Scientist: The target is an archaeal methylated-DNA--protein-cysteine methyltransferase, with this sequence: MGKLKYSTLKEITYTLLQLVPIGKVTTYKLLSEIVGKSPRLIGKVLAENKEIIVIPCHRVIKHSGDIGGYSLGIEFKKKLLEIEGLKICKIGNKLVVSKKNIVNLKEILELR

The starting nanobody, numbered sequentially along its chain, is: EVQLVESGGGLVQAGGSLRLSCVASGINISNNLLAWYRQPPGNERDWVATIIEDLTFYADSVKGRFTVSRDNAKNTLYLQMNSLEPEDTATYYCWDNKAKIWGQGTLVTVSS

The predicted pose of the binder on its target:
């Protein structure tokens, strides 16, 4: 079985992110399932994005709805999501969006 | 016709300053998310700075040296670059996130 090059992994992941429309989000879990790599590796790939905003890594959140961290700070991520039309609530010390905003990339790609 | 036109690039000695302009035509950039990116010769295009309303965000490599601003009356985005280093040598592009358009770029060369 061939080894997937890291550069190819990054390219696939960034391409998938560009399918997530403005005002919607995806999750580390969904990306992990589609790409076939751990959520931690997905997180590393996202943190290495040099074309932030254009490649919308800010649209990746935790499955719980918690927007999570961002390499450039959580306030920046919050503002990017808000300008895109997402409503963010503070629940305790977490920033959360409704799970209704999660797009199912598997359905967009017609994967089962 | 909708376009972004960067200007103000040139050759400057290390430690010097330049001010880049990005003039928009055919589109109103007020309230848009605007950003500067740069592409060093032979390398990937990297994010530099973003302005969202009155908030500004910077890449770590330029924080404290570069200032992004906008003049809505002139429909123009600016990047003030101080304390320039040879590593800042790149073609600089502006980006309007709503229209999904790039400018043509302006070359900044910083000599040691």
């Amino acid at each position: 079985m061939g080894k997937l090059k890291y550069s190819t992994l990054k390219e696939i992941t960034y391409t998938l992110l560009q399918l997530v429309p403005i005002g919607k989000v995806t999750t580390y879990k969904l990306l992990s399932e589609i790409v076939g790599k751990s959520p931690r590796l997905i997180g590393k790939v996202l943190a290495e994005n040099k074309e932030i905003i254009v490649i919308p890594c800010h649209r990746v959140i935790k499955h719980s709805g918690d927007i999570g961290g961002y390499s450039l700070g959580i306030e920046f991520k919050k503002k990017l999501l808000e300008i895109e039309g997402l409503k963010i609530c503070k629940i305790g010390n977490k920033l959360v969006v409704s799970k209704k905003n999660i797009v199912n990339l598997k359905e967009i790609l017609e994967l089962r | 016709e909708v376009q972004l036109v960067e200007s103000g690039g040139g050759l400057v000695q290390a430690g010097g300053s330049l001010r880049l302009s990005c003039v928009a035509s055919g589109i109103n950039i007020s309230n848009n998310l605007l950003a500067w990116y740069r592409q060093p010769p032979g390398n990937e295009r990297d994010w530099v700075a973003t302005i969202i309303e009155d908030l500004t965000f910077y890449a770590d490599s330029v924080k404290g040296r570069f200032t992004v601003s906008r003049d809505n009356a002139k429909n123009t985005l600016y990047l003030q670059m101080n304390s320039l280093e040879p590593e800042d040598t790149a073609t600089y592009y502006c980006w309007d996130n709503k229209a999904k358009i790039w400018g043509q770029g302006t070359l900044v060369t910083v000599s040691s």

All structures and binding outcomes here are computed predictions, not measurements.

What does L33W do?

Colleague: The binder's Leu33, in CDR1, rests against the target's Ile53 and Ile83. Putting tryptophan there gives a predicted loss, and the complex has no reliable pose. The indole may be too bulky for the space between those isoleucines. The starting design remains the reference, the best so far, against which each variant is compared.

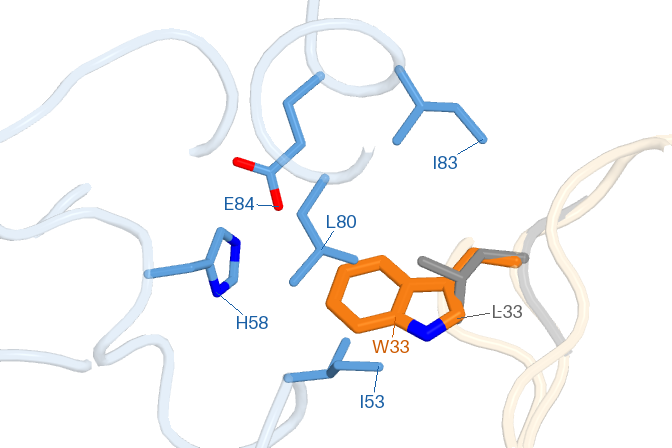
L33W laid onto the earlier design's pose near target Ile53, Leu80, Ile83 and Glu84, with the old side chain gray, the new one orange and target residues blue. Here and below, any dashes link polar atoms that lie close in one sampled model; the discussion ignores those that don't recur across predictions.

Scientist: What about T50V?

Colleague: The binder's Thr50, in CDR2, touches the target's Ile53 and Phe76. The swap is predicted to be deleterious, and the binder's placement becomes uncertain. Valine has nearly the same shape and would seem to suit such nonpolar neighbors, so the contacts don't explain this. Threonine's hydroxyl may have a role they don't reveal.

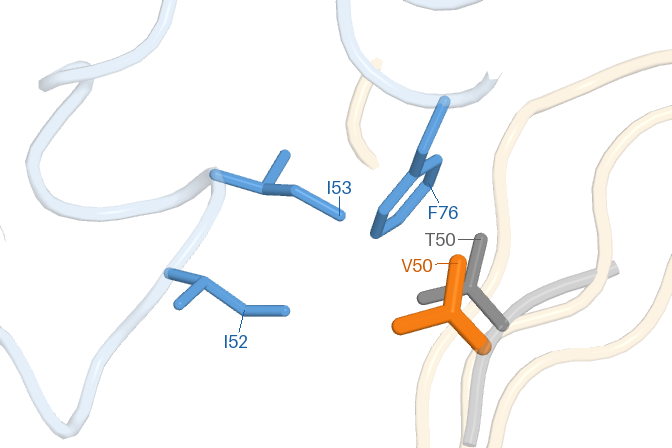
T50V with target Ile52, Ile53 and Phe76.

Scientist: And L33F?

Colleague: This again replaces the CDR1 leucine lying against target Ile53 and Ile83. Predicted binding is weaker, with no dependable arrangement of the two chains. Phenylalanine is smaller than tryptophan but still flat and rigid, which suggests that being hydrophobic is not enough here without the appropriate shape.

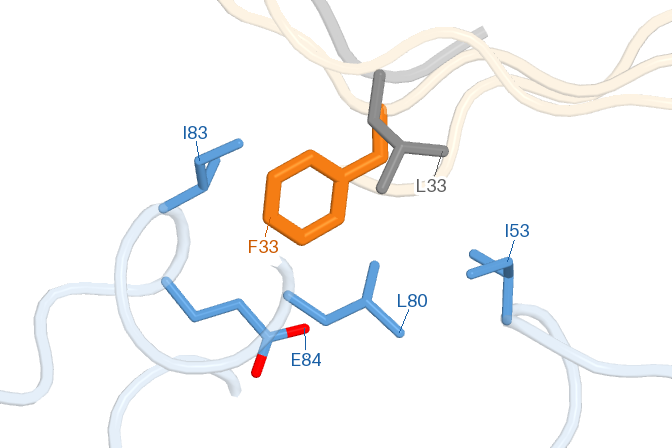
L33F with target Ile53, Leu80, Ile83 and Glu84.

Scientist: How does N31H fare?

Colleague: The binder's Asn31, also in CDR1, only grazes the target's Ile83. Histidine brings a predicted loss and leaves the pose unresolved. So marginal a contact offers little explanation, though an effect on the loop's conformation is possible.

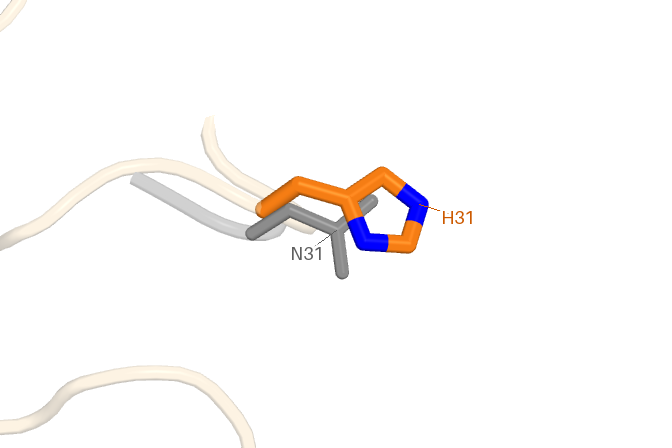
N31H, with no target residue near enough to be drawn.

Scientist: What happens with F57D?

Colleague: The binder's Phe57, in CDR2, leans on Phe76 in a helix of the target. Aspartate is predicted to be deleterious, and no trustworthy pose emerges. The likely cost is trading an aromatic contact for a short, charged side chain, which prefers water to the face of a nonpolar ring.

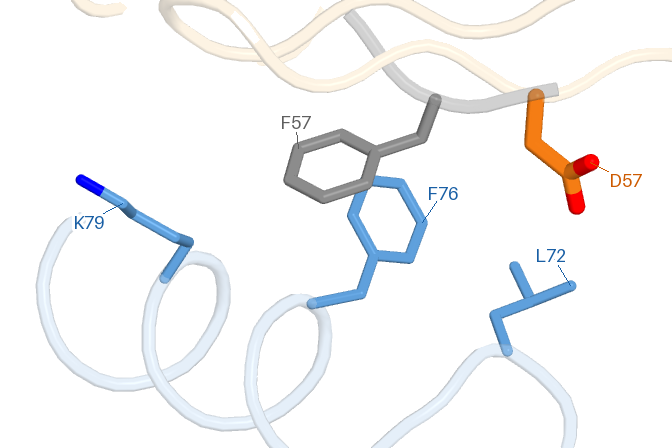
F57D with target Leu72, Phe76 and Lys79.

Scientist: And F57Y?

Colleague: It changes the same ring that meets target Phe76. The result is a large predicted gain, and this variant becomes the reference. Tyr57 still sits against Phe76, so the aromatic pairing survives. The added hydroxyl may suit a partly exposed position, but it shows no hydrogen bond to the target, and the contacts don't account for the size of the gain.

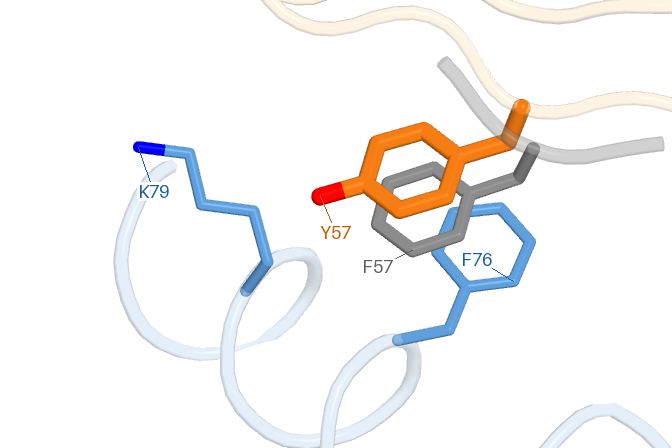
F57Y with target Phe76 and Lys79.

Scientist: What does I52V+Y57F do?

Colleague: The binder's Ile52, in CDR2, contacts the target's Lys79 and Ile83, while its Tyr57 contacts Phe76. Together the swaps make predicted binding much weaker, and the pose is no longer credible. Valine could leave a gap against the helix, but Y57F undoes the previous gain and might explain the loss alone. We can't tell what valine contributes, and the reference keeps Ile52 and Tyr57.

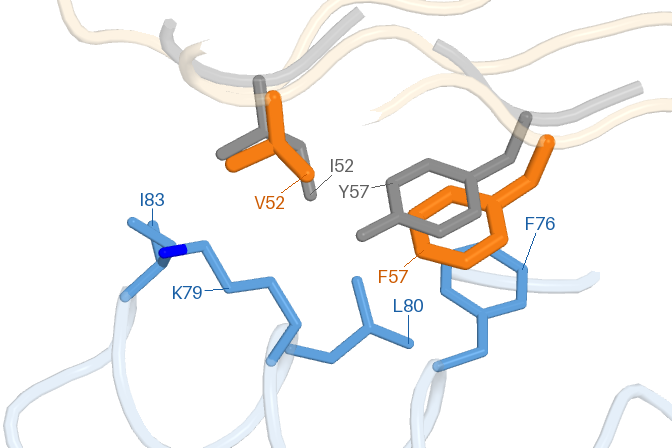
I52V+Y57F with target Phe76, Lys79, Leu80 and Ile83.

Scientist: What about K98F?

Colleague: The binder's Lys98, in CDR3, has no consistent contact with the target. Phenylalanine produces a large predicted gain and joins Tyr57 in the reference. The new ring lies against target Ile22, Ile83 and Glu84, probably covering nonpolar surface that lysine leaves unused.

The rest of the interface adjusts too. Binder Leu33 and Ile52 now reach target Leu80, and binder Glu53 settles against Ile83 while giving up its salt bridge to Lys79. Binder Lys100 also no longer sits close to the like charge of target Arg59. Better packing and less repulsion plausibly outweigh the missing salt bridge.

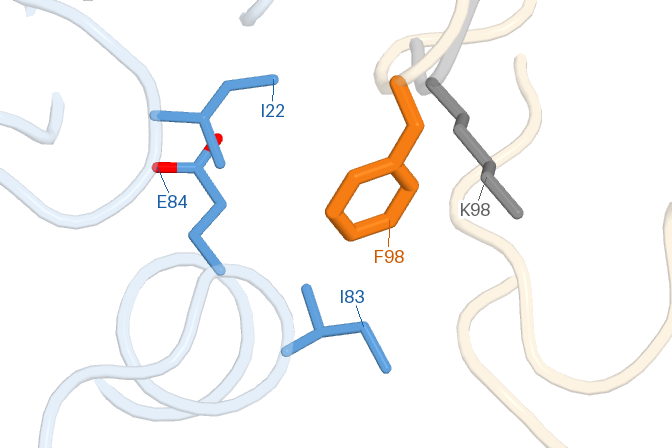
K98F with target Ile22, Ile83 and Glu84.

Scientist: How does L55D turn out?

Colleague: The binder's Leu55, in CDR2, lies along the target's Lys79. Predicted binding is weaker with aspartate, so leucine stays. Asp55 does form a salt bridge with Lys79, but binder Phe98 loses its contact with target Glu84. An exposed salt bridge often yields little, because both charges must shed some water. Leucine against the lysine's hydrocarbon stem may simply be worth more.

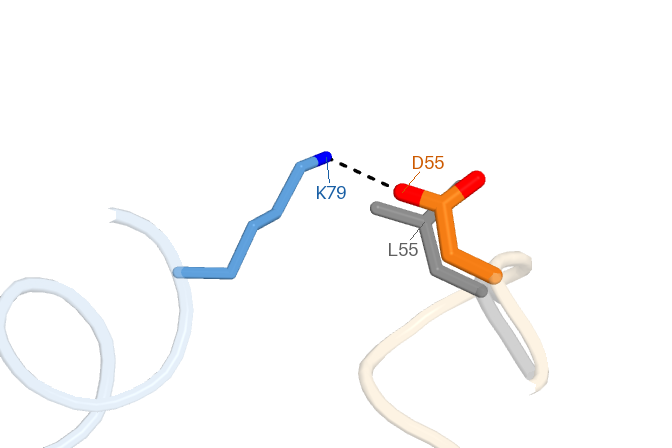
L55D with target Lys79.

Scientist: And L33I+Y57H?

Colleague: In the reference, binder Leu33 touches target Ile53, Leu80 and Ile83, and binder Tyr57 touches Phe76. The pair gives a large predicted loss and is not kept. Ile33 retains Leu80 and Ile83 and reaches Glu84, but lets go of Ile53. His57 contacts target Leu72 and Phe76 and hydrogen-bonds to the Leu72 backbone.

Elsewhere, binder Glu53 regains its salt bridge to Lys79, and binder Leu55 meets Phe76. In the framework, however, Arg45 loses both its packing and its salt bridge with target Glu51, and Asp46 leaves target Lys50. The binder seems to shift, gaining CDR2 contacts at the framework's expense, though neither swap can be singled out as the cause.

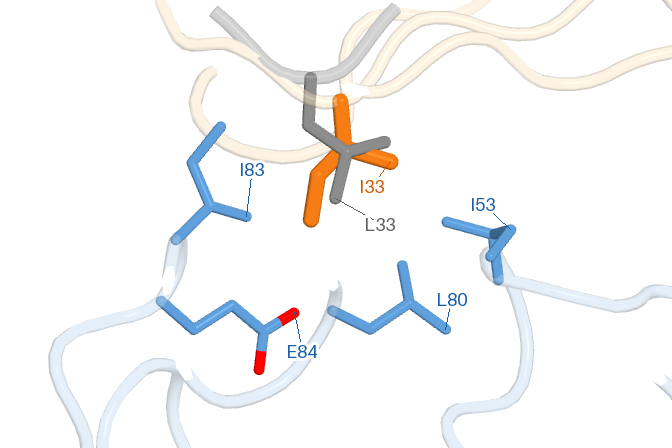
L33I, from the L33I+Y57H variant, with target Ile53, Leu80, Ile83 and Glu84.

Scientist: What does F98S do?

Colleague: It replaces the CDR3 ring that covers target Ile22, Ile83 and Glu84. Serine is predicted to be strongly deleterious, so Phe98 remains. Ser98 makes no lasting contact with the target. Binder Leu33 and Ile52 lose Leu80, and binder Glu53 leaves Ile83 and pairs with Lys79 again.

This reverses much of what comes with K98F. Since serine also lacks lysine's charge, the earlier gain probably comes from the ring's packing more than from removing that charge.

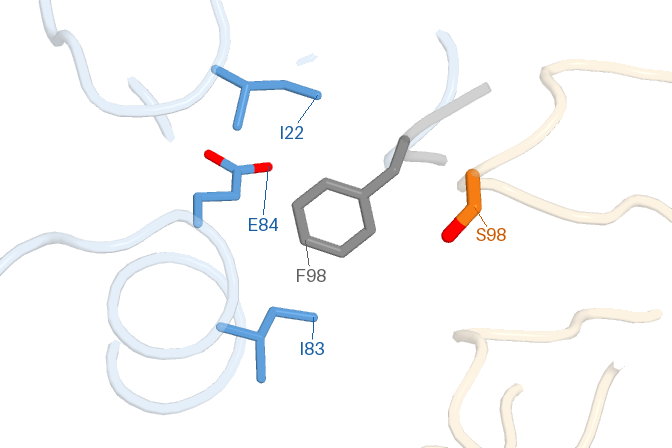
F98S with target Ile22, Ile83 and Glu84.

Scientist: What about I52H?

Colleague: The binder's Ile52 now nestles among the target's helical residues Phe76, Lys79, Leu80 and Ile83. With histidine, predicted binding is much weaker and the docking is uncertain. A flat, polar ring is probably a poor match for this largely hydrocarbon surface, where its nitrogens would struggle to find hydrogen-bond partners.

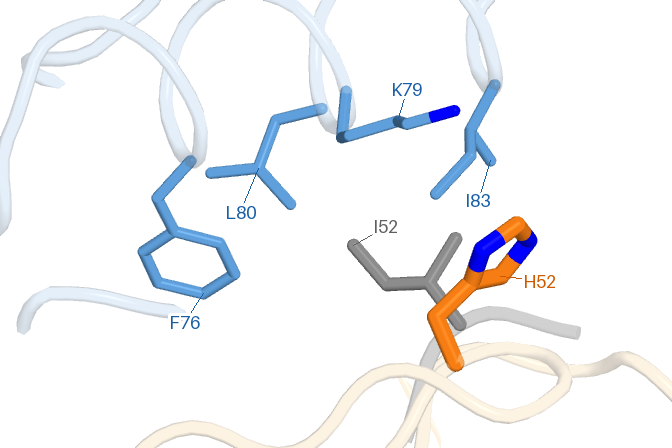
I52H with target Phe76, Lys79, Leu80 and Ile83.

Scientist: And I52Y+E53L?

Colleague: Binder Ile52 has those same helix contacts, and its CDR2 neighbor Glu53 rests on target Ile83. A large predicted loss follows, again without a reliable pose. Tyrosine may crowd the space that isoleucine fills, which would agree with the histidine result. Leu53 arrives with it, though, so their effects can't be separated.

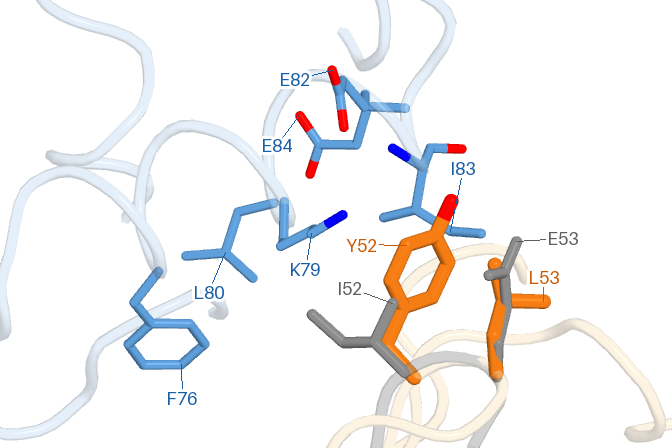
I52Y+E53L laid onto the earlier design's pose, with target Phe76, Lys79, Leu80, Glu82, Ile83 and Glu84.

Scientist: How does T50Y fare?

Colleague: The binder's Thr50 still touches target Ile53 and Phe76. Tyrosine is predicted to be highly deleterious, and the chains find no convincing fit. Its ring probably needs more room than there is between the target's loop and helix. Size can't explain the earlier loss with valine, so this position may want both a compact shape and some polarity.

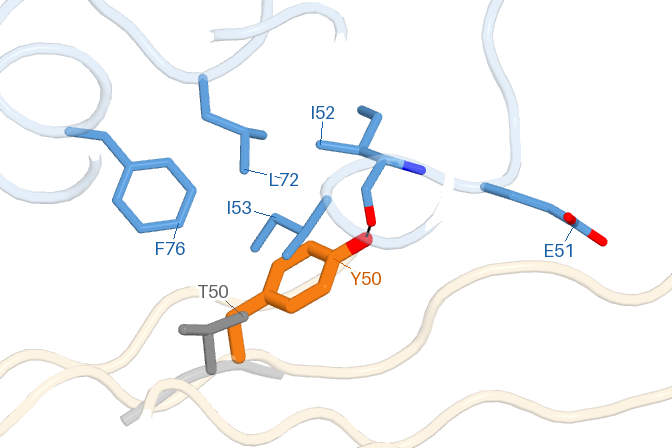
T50Y with target Glu51, Ile52, Ile53, Leu72 and Phe76.

Scientist: What does L33F do in the current reference?

Colleague: With Tyr57 and Phe98 present, binder Leu33 contacts target Leu80 as well as Ile53 and Ile83. This time the predicted loss is large, and the pose is again unreliable. Phenylalanine fares poorly in both backgrounds, which supports the idea that leucine's shape fits this cluster better than an aromatic ring does.

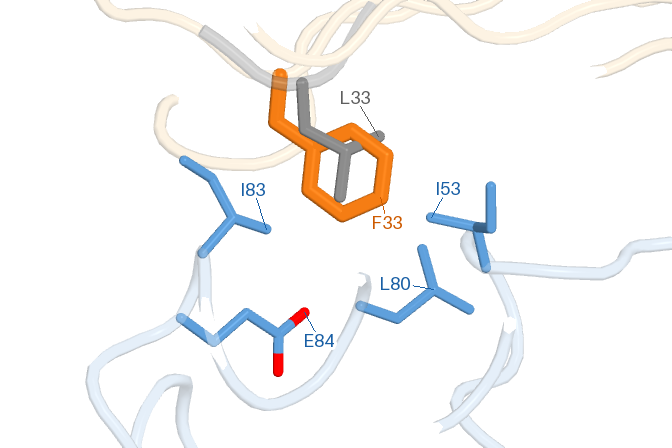
L33F in the Tyr57 and Phe98 background, with target Ile53, Leu80, Ile83 and Glu84.

Scientist: And E53N+K100R?

Colleague: Binder Glu53 lies against target Ile83, while binder Lys100, in CDR3, only brushes target Ile22. The combination is predicted to be beneficial and becomes the reference. Asn53 just skims Ile83, and Arg100 has no persistent target contact, so the contacts don't explain the gain. Removing a charge from beside a nonpolar residue might help, but neither swap appears alone and neither can take the credit.

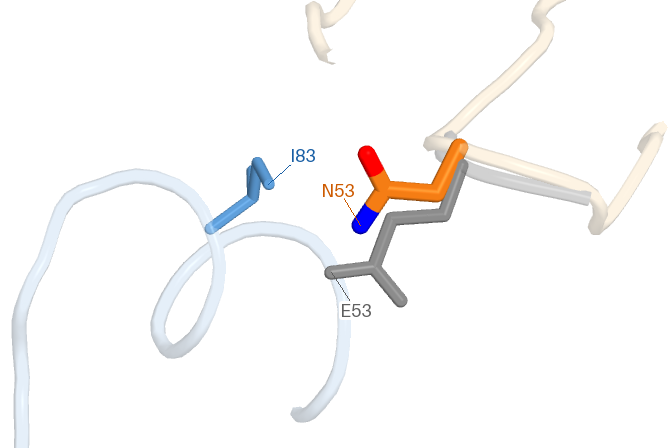
E53N, from the E53N+K100R variant, with target Ile83.

Scientist: Which design is best overall?

Colleague: That last one, which carries E53N+F57Y+K98F+K100R. Its predicted binding is much stronger than the starting design's, and its interface is modelled with confidence. The sequence is: EVQLVESGGGLVQAGGSLRLSCVASGINISNNLLAWYRQPPGNERDWVATIINDLTYYADSVKGRFTVSRDNAKNTLYLQMNSLEPEDTATYYCWDNFARIWGQGTLVTVSS

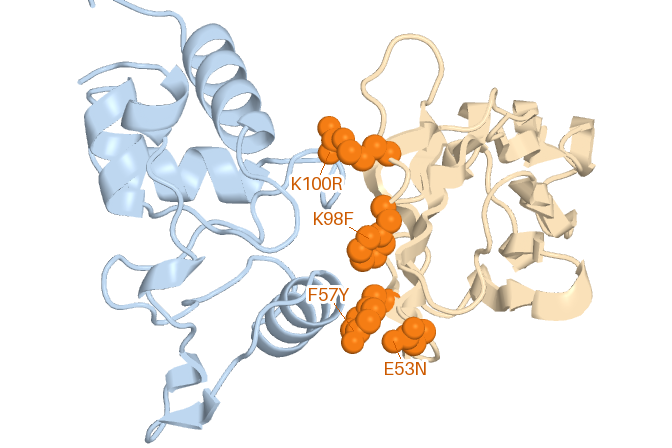
The whole final complex, with the target pale blue, the binder pale orange and the side chains that differ from the start as orange spheres.

Scientist: So what does this target want from a binder?

Colleague: The predictions favor close, mostly nonpolar packing over the target's Phe76, Lys79, Leu80 and Ile83 and its nearby loops. On the binder, that means aliphatic side chains at Leu33, Ile52 and Leu55, a compact threonine at position 50, and rings at positions 57 and 98. The clearest predicted gains come from Tyr57 against target Phe76 and from Phe98 against target Ile22, Ile83 and Glu84. Asn53 and Arg100 are supported only as a pair.

The target's loop from Lys50 to Val54 is held largely by the binder's framework. Tyr37 and Trp47 hydrogen-bond to its backbone, Arg45 forms a salt bridge with Glu51, and Asp46 rests on Lys50. Binder Trp95 and Trp102 cover Val54, while binder Asn97 touches Ile53 and hydrogen-bonds to Glu84. None of these is swapped, so the case for keeping them rests on their modelled contacts.

The predictions argue against rings at binder positions 33, 50 and 52, valine at 50, histidine at 31, aspartate at 55 or 57, and serine or lysine at 98. Above all, they disfavor giving up well-fitted nonpolar packing for a new salt bridge or hydrogen bond.